Side-chain choices for an antibody Fv against a halobacterial DUF7344 protein

This site on a DUF7344 domain-containing protein from Halobacteria posed a mixed chemical problem. Its helices presented both aliphatic and charged side chains, while an adjoining loop exposed backbone amides and carbonyls. An antibody covering such a surface has to displace water from all of them and offer enough in return.

Target sequence: MMTHSLDACLRLVADQHRRRIIHHLRHEATGATTFDDLVEQIHRRASDSKNGPPQDRDKLAIQFHHTHLPKLADYGVVEFEHTTGTVRYHPDEQVEAVLDSLPGEVSLPNP

Starting Fv: VH: EVTLKESGPALVKPTQTLTLTCTFSGFSLSTAGASVGWIRQPPGKALEWLANISWNDIKLYNPSLKNRLTISKDTSKNQVVLTMTNMDPVDTATYYCARYERHRFGVWGQGTMVTVSS VL: DIQMTQSPSSLSASVGDRVTITCLASEDIDGYLAWYQQKPGKAPKLLIYAASNLQSGVPSRFSGSGSGTDYTLTISSLQPEDFATYYCQQSWSAPLTFGGGTKVEIK

Co-folded model of the target and the binder:
């Protein structure tokens, strides 16, 4: 089991999109979903928010594919199967403890 | 058994600073996932969230009161302290501390009434 | 900020009645909703968390439901000890916010 520092954990969850990805995945009954479903659900919720204009779905998908999922995977909290498009959640005790002590959606300043 | 208790002055004059201490037992803020929050309730009115402090020292404040509030903890004493500056009669309320975990306030102190008047 | 609108603000009912209290969030809160009971002179007591989960020690006549912006607390058979004010509270986004309360009176 790889242990990450608290600073690494805080940097991981500092980004709003990564928090929303973790939130969505940890509440899926099977602990997994498809990449397309994940992008759609996060995009829908962002479009319903008062916190600014909706993001372009395609731009969000690019950010998920090239930045957010790789960072989550490098940390070990997700597994992304490119051939099937499956995103699987791997619970991390420290990440969940940080998120559980905060509101469900938290906007943190940059690390 | 988790318990929390608020302590502080019952009477504060306008412009003074209120300092409230939450002393708790049955859990520790050295334990991952635990937080303590402060909530107030003016007489006959609804509850208003003030601030939270987490086990890893993340502090969240109600933005309507942000410049007036400071929250801190002393993990070794099982205490959380709330300071609220520039008190006004509209701040008259019962002040509660409560354990926040997994997105809810599961256990509350009995509350302490703070009256702000000349 | 997410505003929580409770209805009704008060109600009066008989022992044995089914009571329904609603809570409307100004934004989707994804089930991050708790219900509290408060009796006069006492601190609030957690009843329901995560919209529908019954807190340990709370009678099974209390239930919660809802999703998105619309949430409901139901008391299936009102008892004399259920005279209280009930509050919903969202924990999706800071500031954490409470509803205005629903006072339940028993005839």
């Amino acid at each position: 089991m790889m242990t990450h520092s608290l600073d690494a954990c805080l940097r991981l969850v500092a980004d709003q999109h990564r928090r929303r990805i973790i939130h969505h995945l940890r509440h899926e009954a099977t602990g997994a979903t498809t990449f397309d479903d994940l992008v759609e659900q996060i995009h829908r919720r962002a479009s319903d928010s008062k916190n600014g204009p909706p993001q372009d779905r395609d731009k969000l998908a690019i950010q998920f594919h090239h930045t957010h999922l790789p960072k989550l995977a490098d940390y070990g909290v997700v597994e992304f199967e490119h051939t099937t498009g499956t995103v699987r959640y791997h619970p991390d005790e420290q990440v969940e403890a940080v998120l559980d002590s905060l509101p469900g959606e938290v906007s943190l300043p940059n690390p | 058994e988790v318990t929390l208790k608020e302590s502080g002055p019952a009477l504060v004059k306008p412009t003074q600073t209120l300092t409230l201490t939450c002393t708790f037992s049955g859990f520790s803020l050295s334990t991952a996932g635990a937080s303590v929050g402060w909530i107030r309730q003016p007489p006959g009115k609804a509850l208003e969230w003030l601030a939270n402090i987490s086990w890893n020292d993340i502090k969240l404040y109600n933005p309507s009161l942000k410049n007036r509030l400071t929250i801190s903890k002393d993990t070794s004493k099982n205490q959380v302290v709330l300071t609220m500056t520039n008190m006004d009669p509209v701040d008259t309320a019962t002040y509660y501390c409560a354990r926040y975990e997994r997105h809810r306030f599961g256990v509350w102190g009995q509350g302490t009434m703070v009256t702000v008047s000349s | 900020d997410i505003q929580m609108t409770q209805s009704p603000s008060s109600l009066s009912a008989s022992v044995g009645d089914r009571v329904t209290i609603t809570c409307l969030a100004s934004e989707d809160i994804d089930g991050y909703l708790a219900w509290y009971q408060q009796k006069p002179g006492k601190a609030p007591k957690l009843l329901i968390y995560a919209a529908s989960n019954l807190q340990s020690g709370v009678p099974s006549r209390f239930s919660g439901s809802g999703s998105g912006t619309d949430y409901t607390l139901t008391i299936s058979s009102l008892q004399p000890e259920d005279f209280a004010t009930y509050y919903c509270q969202q924990s999706w986004s800071a500031p954490l916010t409470f509803g205005g309360g629903t006072k339940v009176e028993i005839k």

All structures and binding outcomes here were computed, and none was measured experimentally. Numbering runs sequentially along each chain. Antibody residues carry a VH or VL prefix, and unprefixed residues belong to the target. Each mutant was made from the running best, initially the starting Fv, and compared with it.

1. VL W92N, in CDR-L3, likely made the Fv a looser binder than the running best. The tryptophan had rested against G104 and E105 in the target loop, with backbone hydrogen bonds to both. The mutant gave no reliable pose, so it was only an inference that asparagine was too short to replace that packing.

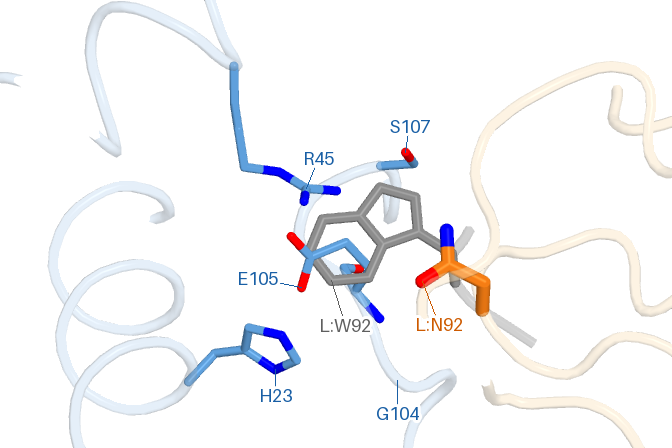
VL W92N near target H23, R45, G104 and E105, with the old side chain in gray, the new one in orange and target residues in blue. In every panel, a dashed line is a polar contact in that particular model; the text goes by what most predictions agree on, which may be fewer bonds.

2. Variant VL W92K behaved, in the predictions, about like the running best, and was not carried forward. Lysine kept the backbone hydrogen bonds and still lay along E105, though it lost the G104 packing and a further hydrogen bond to E105. Elsewhere, VH L60 gained contact with V106. Set beside asparagine, this suggested that side-chain reach mattered more here than aromaticity.

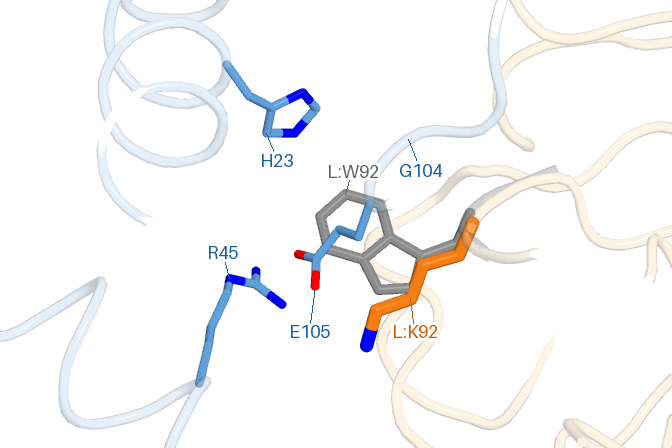
VL W92K with target H23, R45, G104 and E105.

3. Swapping in VH A32V, in CDR-H1, left the Fv a weaker predicted binder. The alanine had only grazed A97 on a target helix, and the mutant could not be placed with confidence. A branched side chain may have crowded the spot, but so faint a contact explained little.

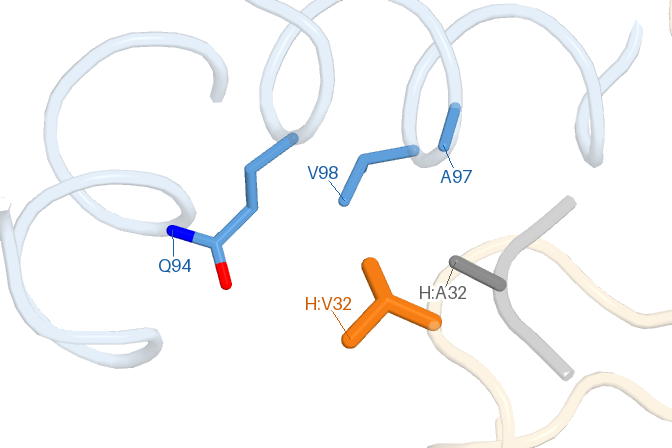
VH A32V beside target Q94, A97 and V98.

4. VH I58L, in CDR-H2, was predicted to loosen binding. Isoleucine had packed against L102, and no dependable pose emerged with leucine. Since the two are isomers of similar hydrophobicity, the position of the branch probably mattered, either for the fit or for the shape of the CDR.

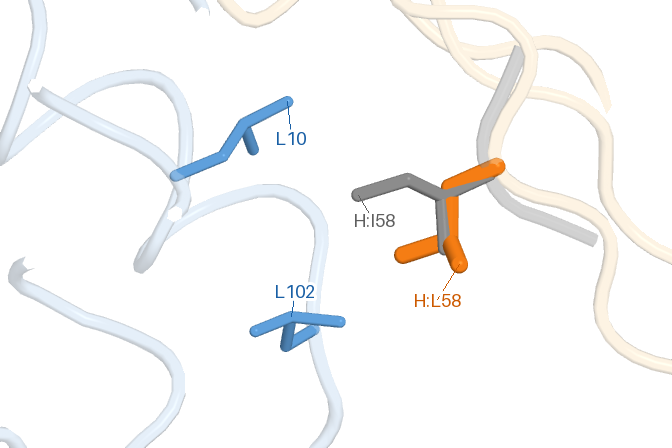
VH I58L with target L10 and L102.

5. Variant VH Y100R, in CDR-H3, was modelled as a severely compromised binder. Tyrosine had covered S101 and L102 and hydrogen-bonded to the L102 backbone. The mutant's binding geometry was uncertain, but a flexible, charged side chain was plausibly a poor substitute for a ring lying against leucine.

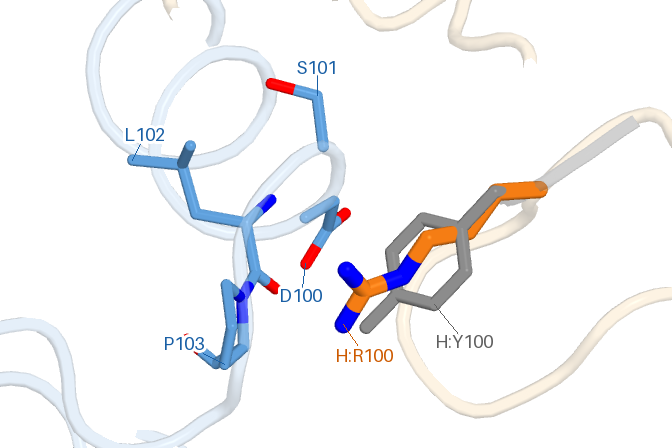
VH Y100R, laid onto the earlier design's pose, with target D100, S101, L102 and P103.

6. Swapping in VH H103F, also in CDR-H3, weakened predicted binding. Histidine had sat against D100 and formed a hydrogen bond to the L102 backbone. Phenylalanine has no ring nitrogen for such a bond, which offered a likely reason, although there was no trustworthy mutant pose to check it against.

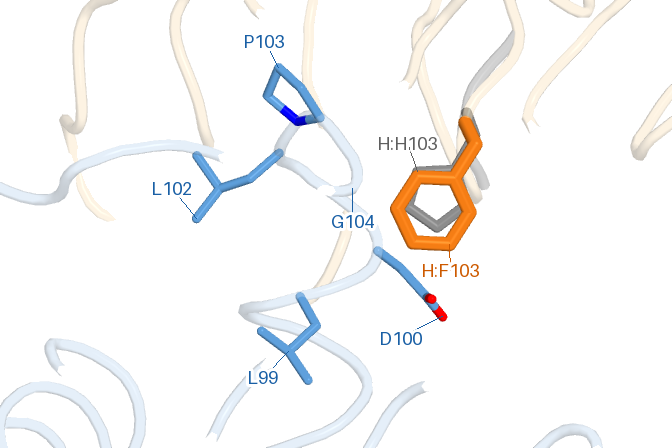
VH H103F among target L99, D100, L102, P103 and G104.

7. VL D30W, in CDR-L1, made the Fv a much tighter predicted binder and became the running best. Aspartate had formed a salt bridge with R45 and a hydrogen bond to H23. Tryptophan gave up both bonds, still packed against those residues and also reached R20. Arginine and histidine have flat faces that suit an indole, and covering them apparently outweighed a charge pair that had to compete with water.

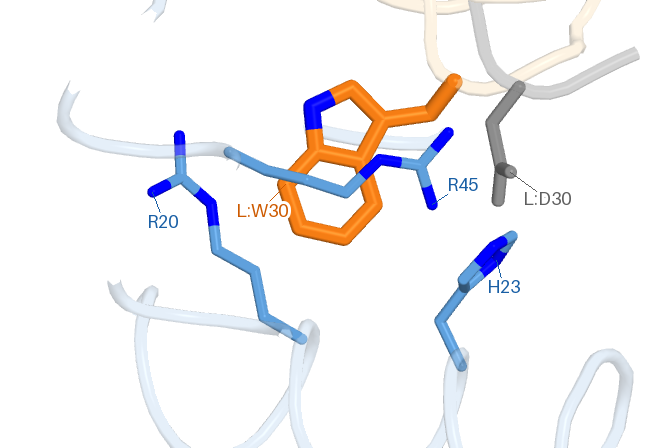
VL D30W with target R20, H23 and R45.

8. Variant VH R102Y, in CDR-H3, behaved as a far poorer binder in the calculations. Both residues packed against D100 and made the same backbone hydrogen bond with it, so the contacts did not explain the drop. Losing a positive charge beside an acidic residue was one possibility.

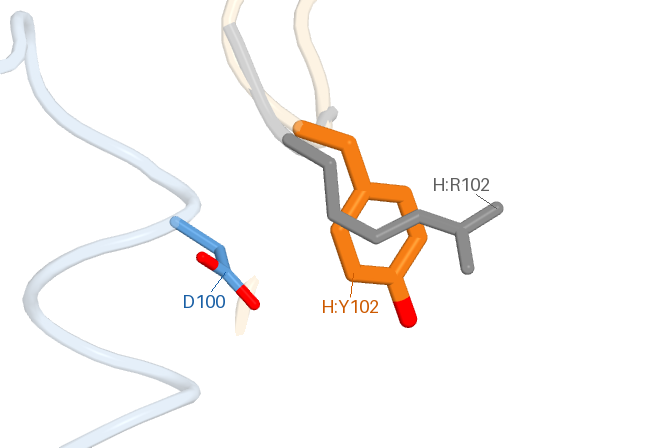
VH R102Y next to target D100.

9. Swapping in VH N56F, in CDR-H2, gave a stronger predicted binder, and the mutation joined VL D30W in the running best. Asparagine had merely brushed L6, L10, V98 and S101, whereas phenylalanine settled against L10, V98 and L102. The ring seemed to fill an underused hydrophobic patch. VH I58 also picked up P109, and VL W30 picked up I42.

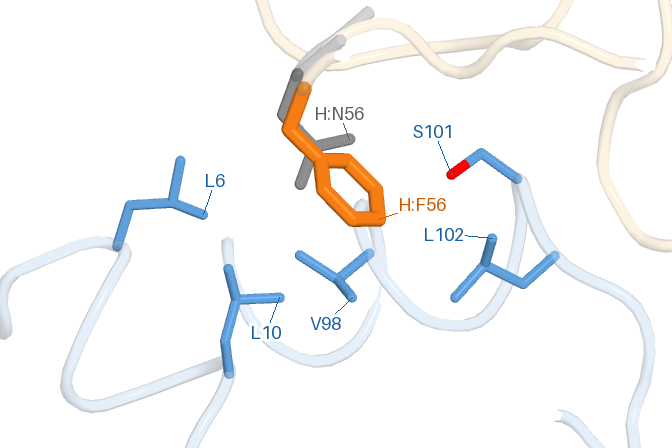
VH N56F with target L6, L10, V98, S101 and L102.

10. VL S91R, in CDR-L3, was predicted to make binding much looser. Arginine gained a salt bridge with E105 but lost serine's backbone hydrogen bond to G104. Across the interface, VH H103 lost its bond to the L102 backbone, and packing disappeared between VH R102 and D100 and between VH L60 and V106. New contacts from VH W49 and VH N52 to P103, and from VH F56 to L6, did not compensate. The larger side chain probably shifted how the target loop was seated.

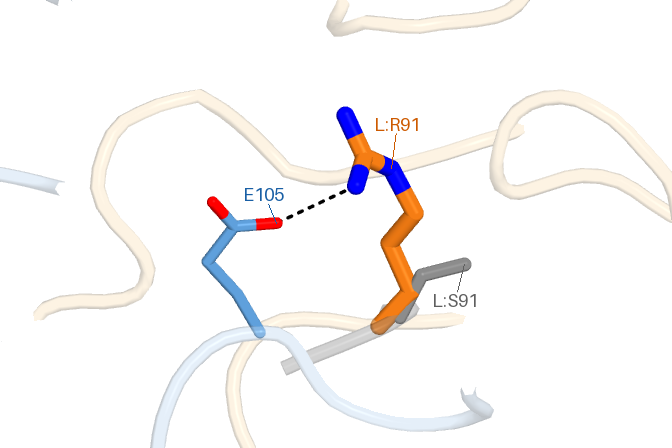
VL S91R next to target E105.

11. Variant VL W30Y was computed to be a poorer binder than the running best. Tryptophan had spanned R20, H23, I42 and R45, but tyrosine held only R45, and the salt bridge from VL D28 to R45 was lost too. The position appeared to reward the breadth of the indole, beyond aromatic character alone.

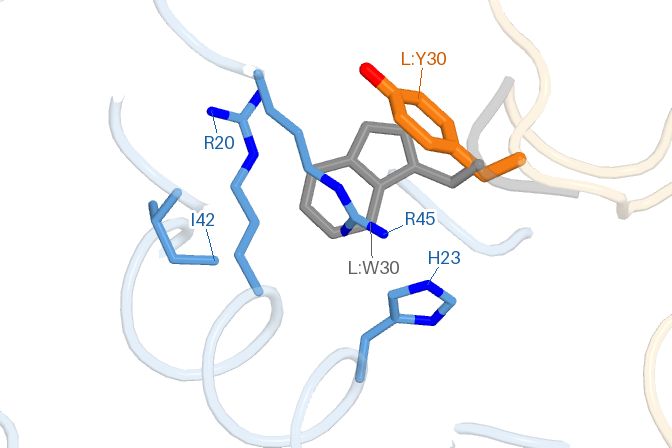
VL W30Y with target R20, H23, I42 and R45.

12. Swapping in VH F56E lowered the expected affinity. Glutamate touched L6 and V98 and hydrogen-bonded to S101, but the packing against L10 and L102 went, as did the bond from VH W55 to S101. As with asparagine, a polar group seemed a poorer match for this greasy patch, and burying a charge would have added a cost.

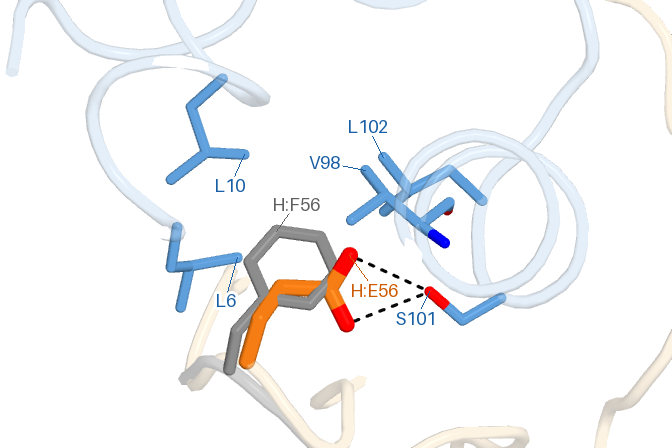
VH F56E among target L6, L10, V98, S101 and L102.

13. VL Y32F, in CDR-L1, tightened predicted binding and was carried into the running best. Removing the hydroxyl cost a hydrogen bond to H23, but the ring stayed against H23 and G104, and VH H103 gained a backbone hydrogen bond with D100. The hydroxyl may not have repaid its desolvation, or its removal may have let the interface settle differently.

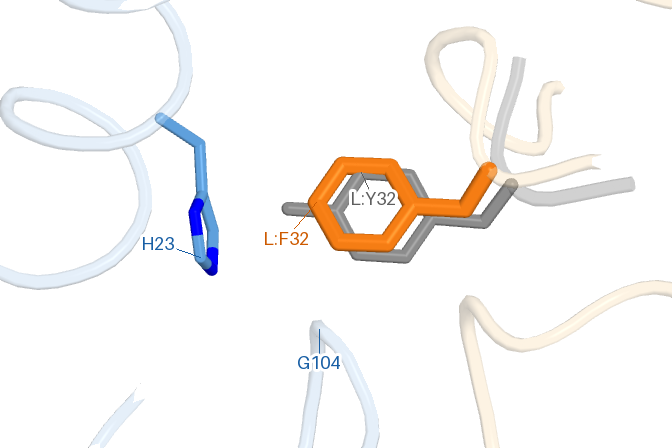
VL Y32F with target H23 and G104.

14. Variant VH L60I, in CDR-H2, was modelled as roughly equivalent to the running best, so leucine stayed. Either isomer lay against P103 and V106. This contact seemed more forgiving of branching than the one at VH I58.

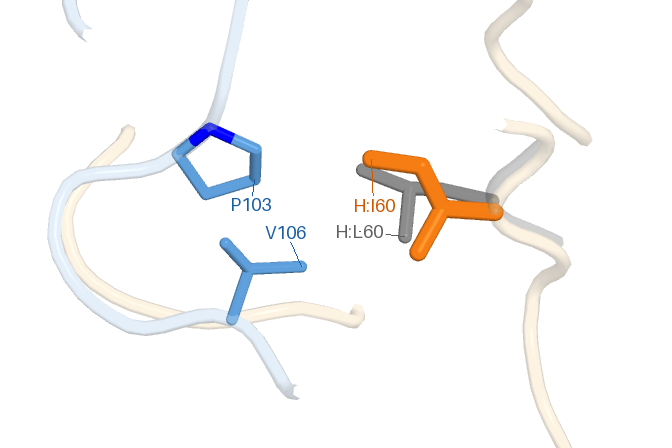
VH L60I beside target P103 and V106.

15. Swapping in VH Y100F left an about equally good predicted binder, and tyrosine was retained. Phenylalanine preserved the packing against S101 and L102 without the hydrogen bond to the L102 backbone. Together with the arginine mutant, this pointed to the ring as the important part.

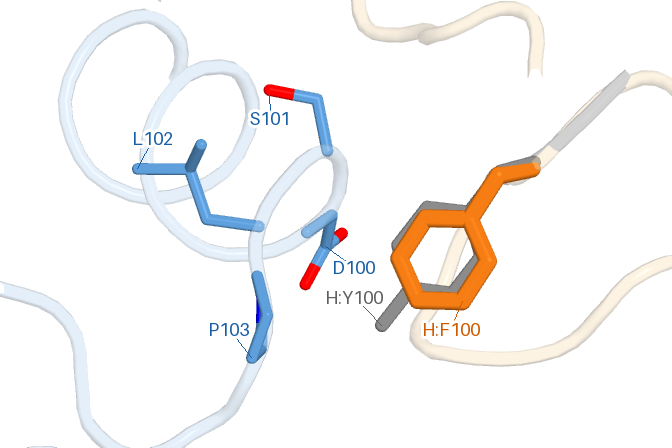
VH Y100F with target D100, S101, L102 and P103.

The best design overall was VH N56F + VL D30W + VL Y32F. It had a confidently modelled interface and was predicted to bind far better than the start.

Final Fv: VH: EVTLKESGPALVKPTQTLTLTCTFSGFSLSTAGASVGWIRQPPGKALEWLANISWFDIKLYNPSLKNRLTISKDTSKNQVVLTMTNMDPVDTATYYCARYERHRFGVWGQGTMVTVSS VL: DIQMTQSPSSLSASVGDRVTITCLASEDIWGFLAWYQQKPGKAPKLLIYAASNLQSGVPSRFSGSGSGTDYTLTISSLQPEDFATYYCQQSWSAPLTFGGGTKVEIK

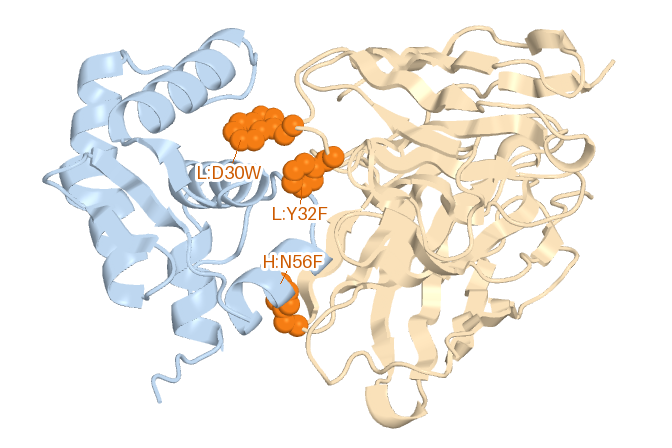
The whole final complex, with the target in pale blue, the Fv in pale orange and side chains that differ from the start as orange spheres.

Against this target, the predictions favored aromatic coverage of the helical surfaces. That meant tryptophan at VL 30, which in the final model spread over R20, H23, H24, I42 and R45, phenylalanine at VL 32 beside H23, and phenylalanine at VH 56 on the L10, V98 and L102 patch.

They also favored preserving the hydrogen bonds to the target backbone from D100 to E105, with serine at VL 91, a long side chain such as tryptophan or lysine at VL 92, arginine at VH 102 and histidine at VH 103. Packing along that stretch was best served by tyrosine or phenylalanine at VH 100, isoleucine at VH 58, and leucine or isoleucine at VH 60.

The changes most strongly disfavored were arginine at VL 91 or VH 100 and tyrosine at VH 102, followed by such choices as polar residues at VH 56 and valine at VH 32. A side-chain salt bridge or hydrogen bond was generally a poor predicted trade when it came at the expense of packing or backbone pairing.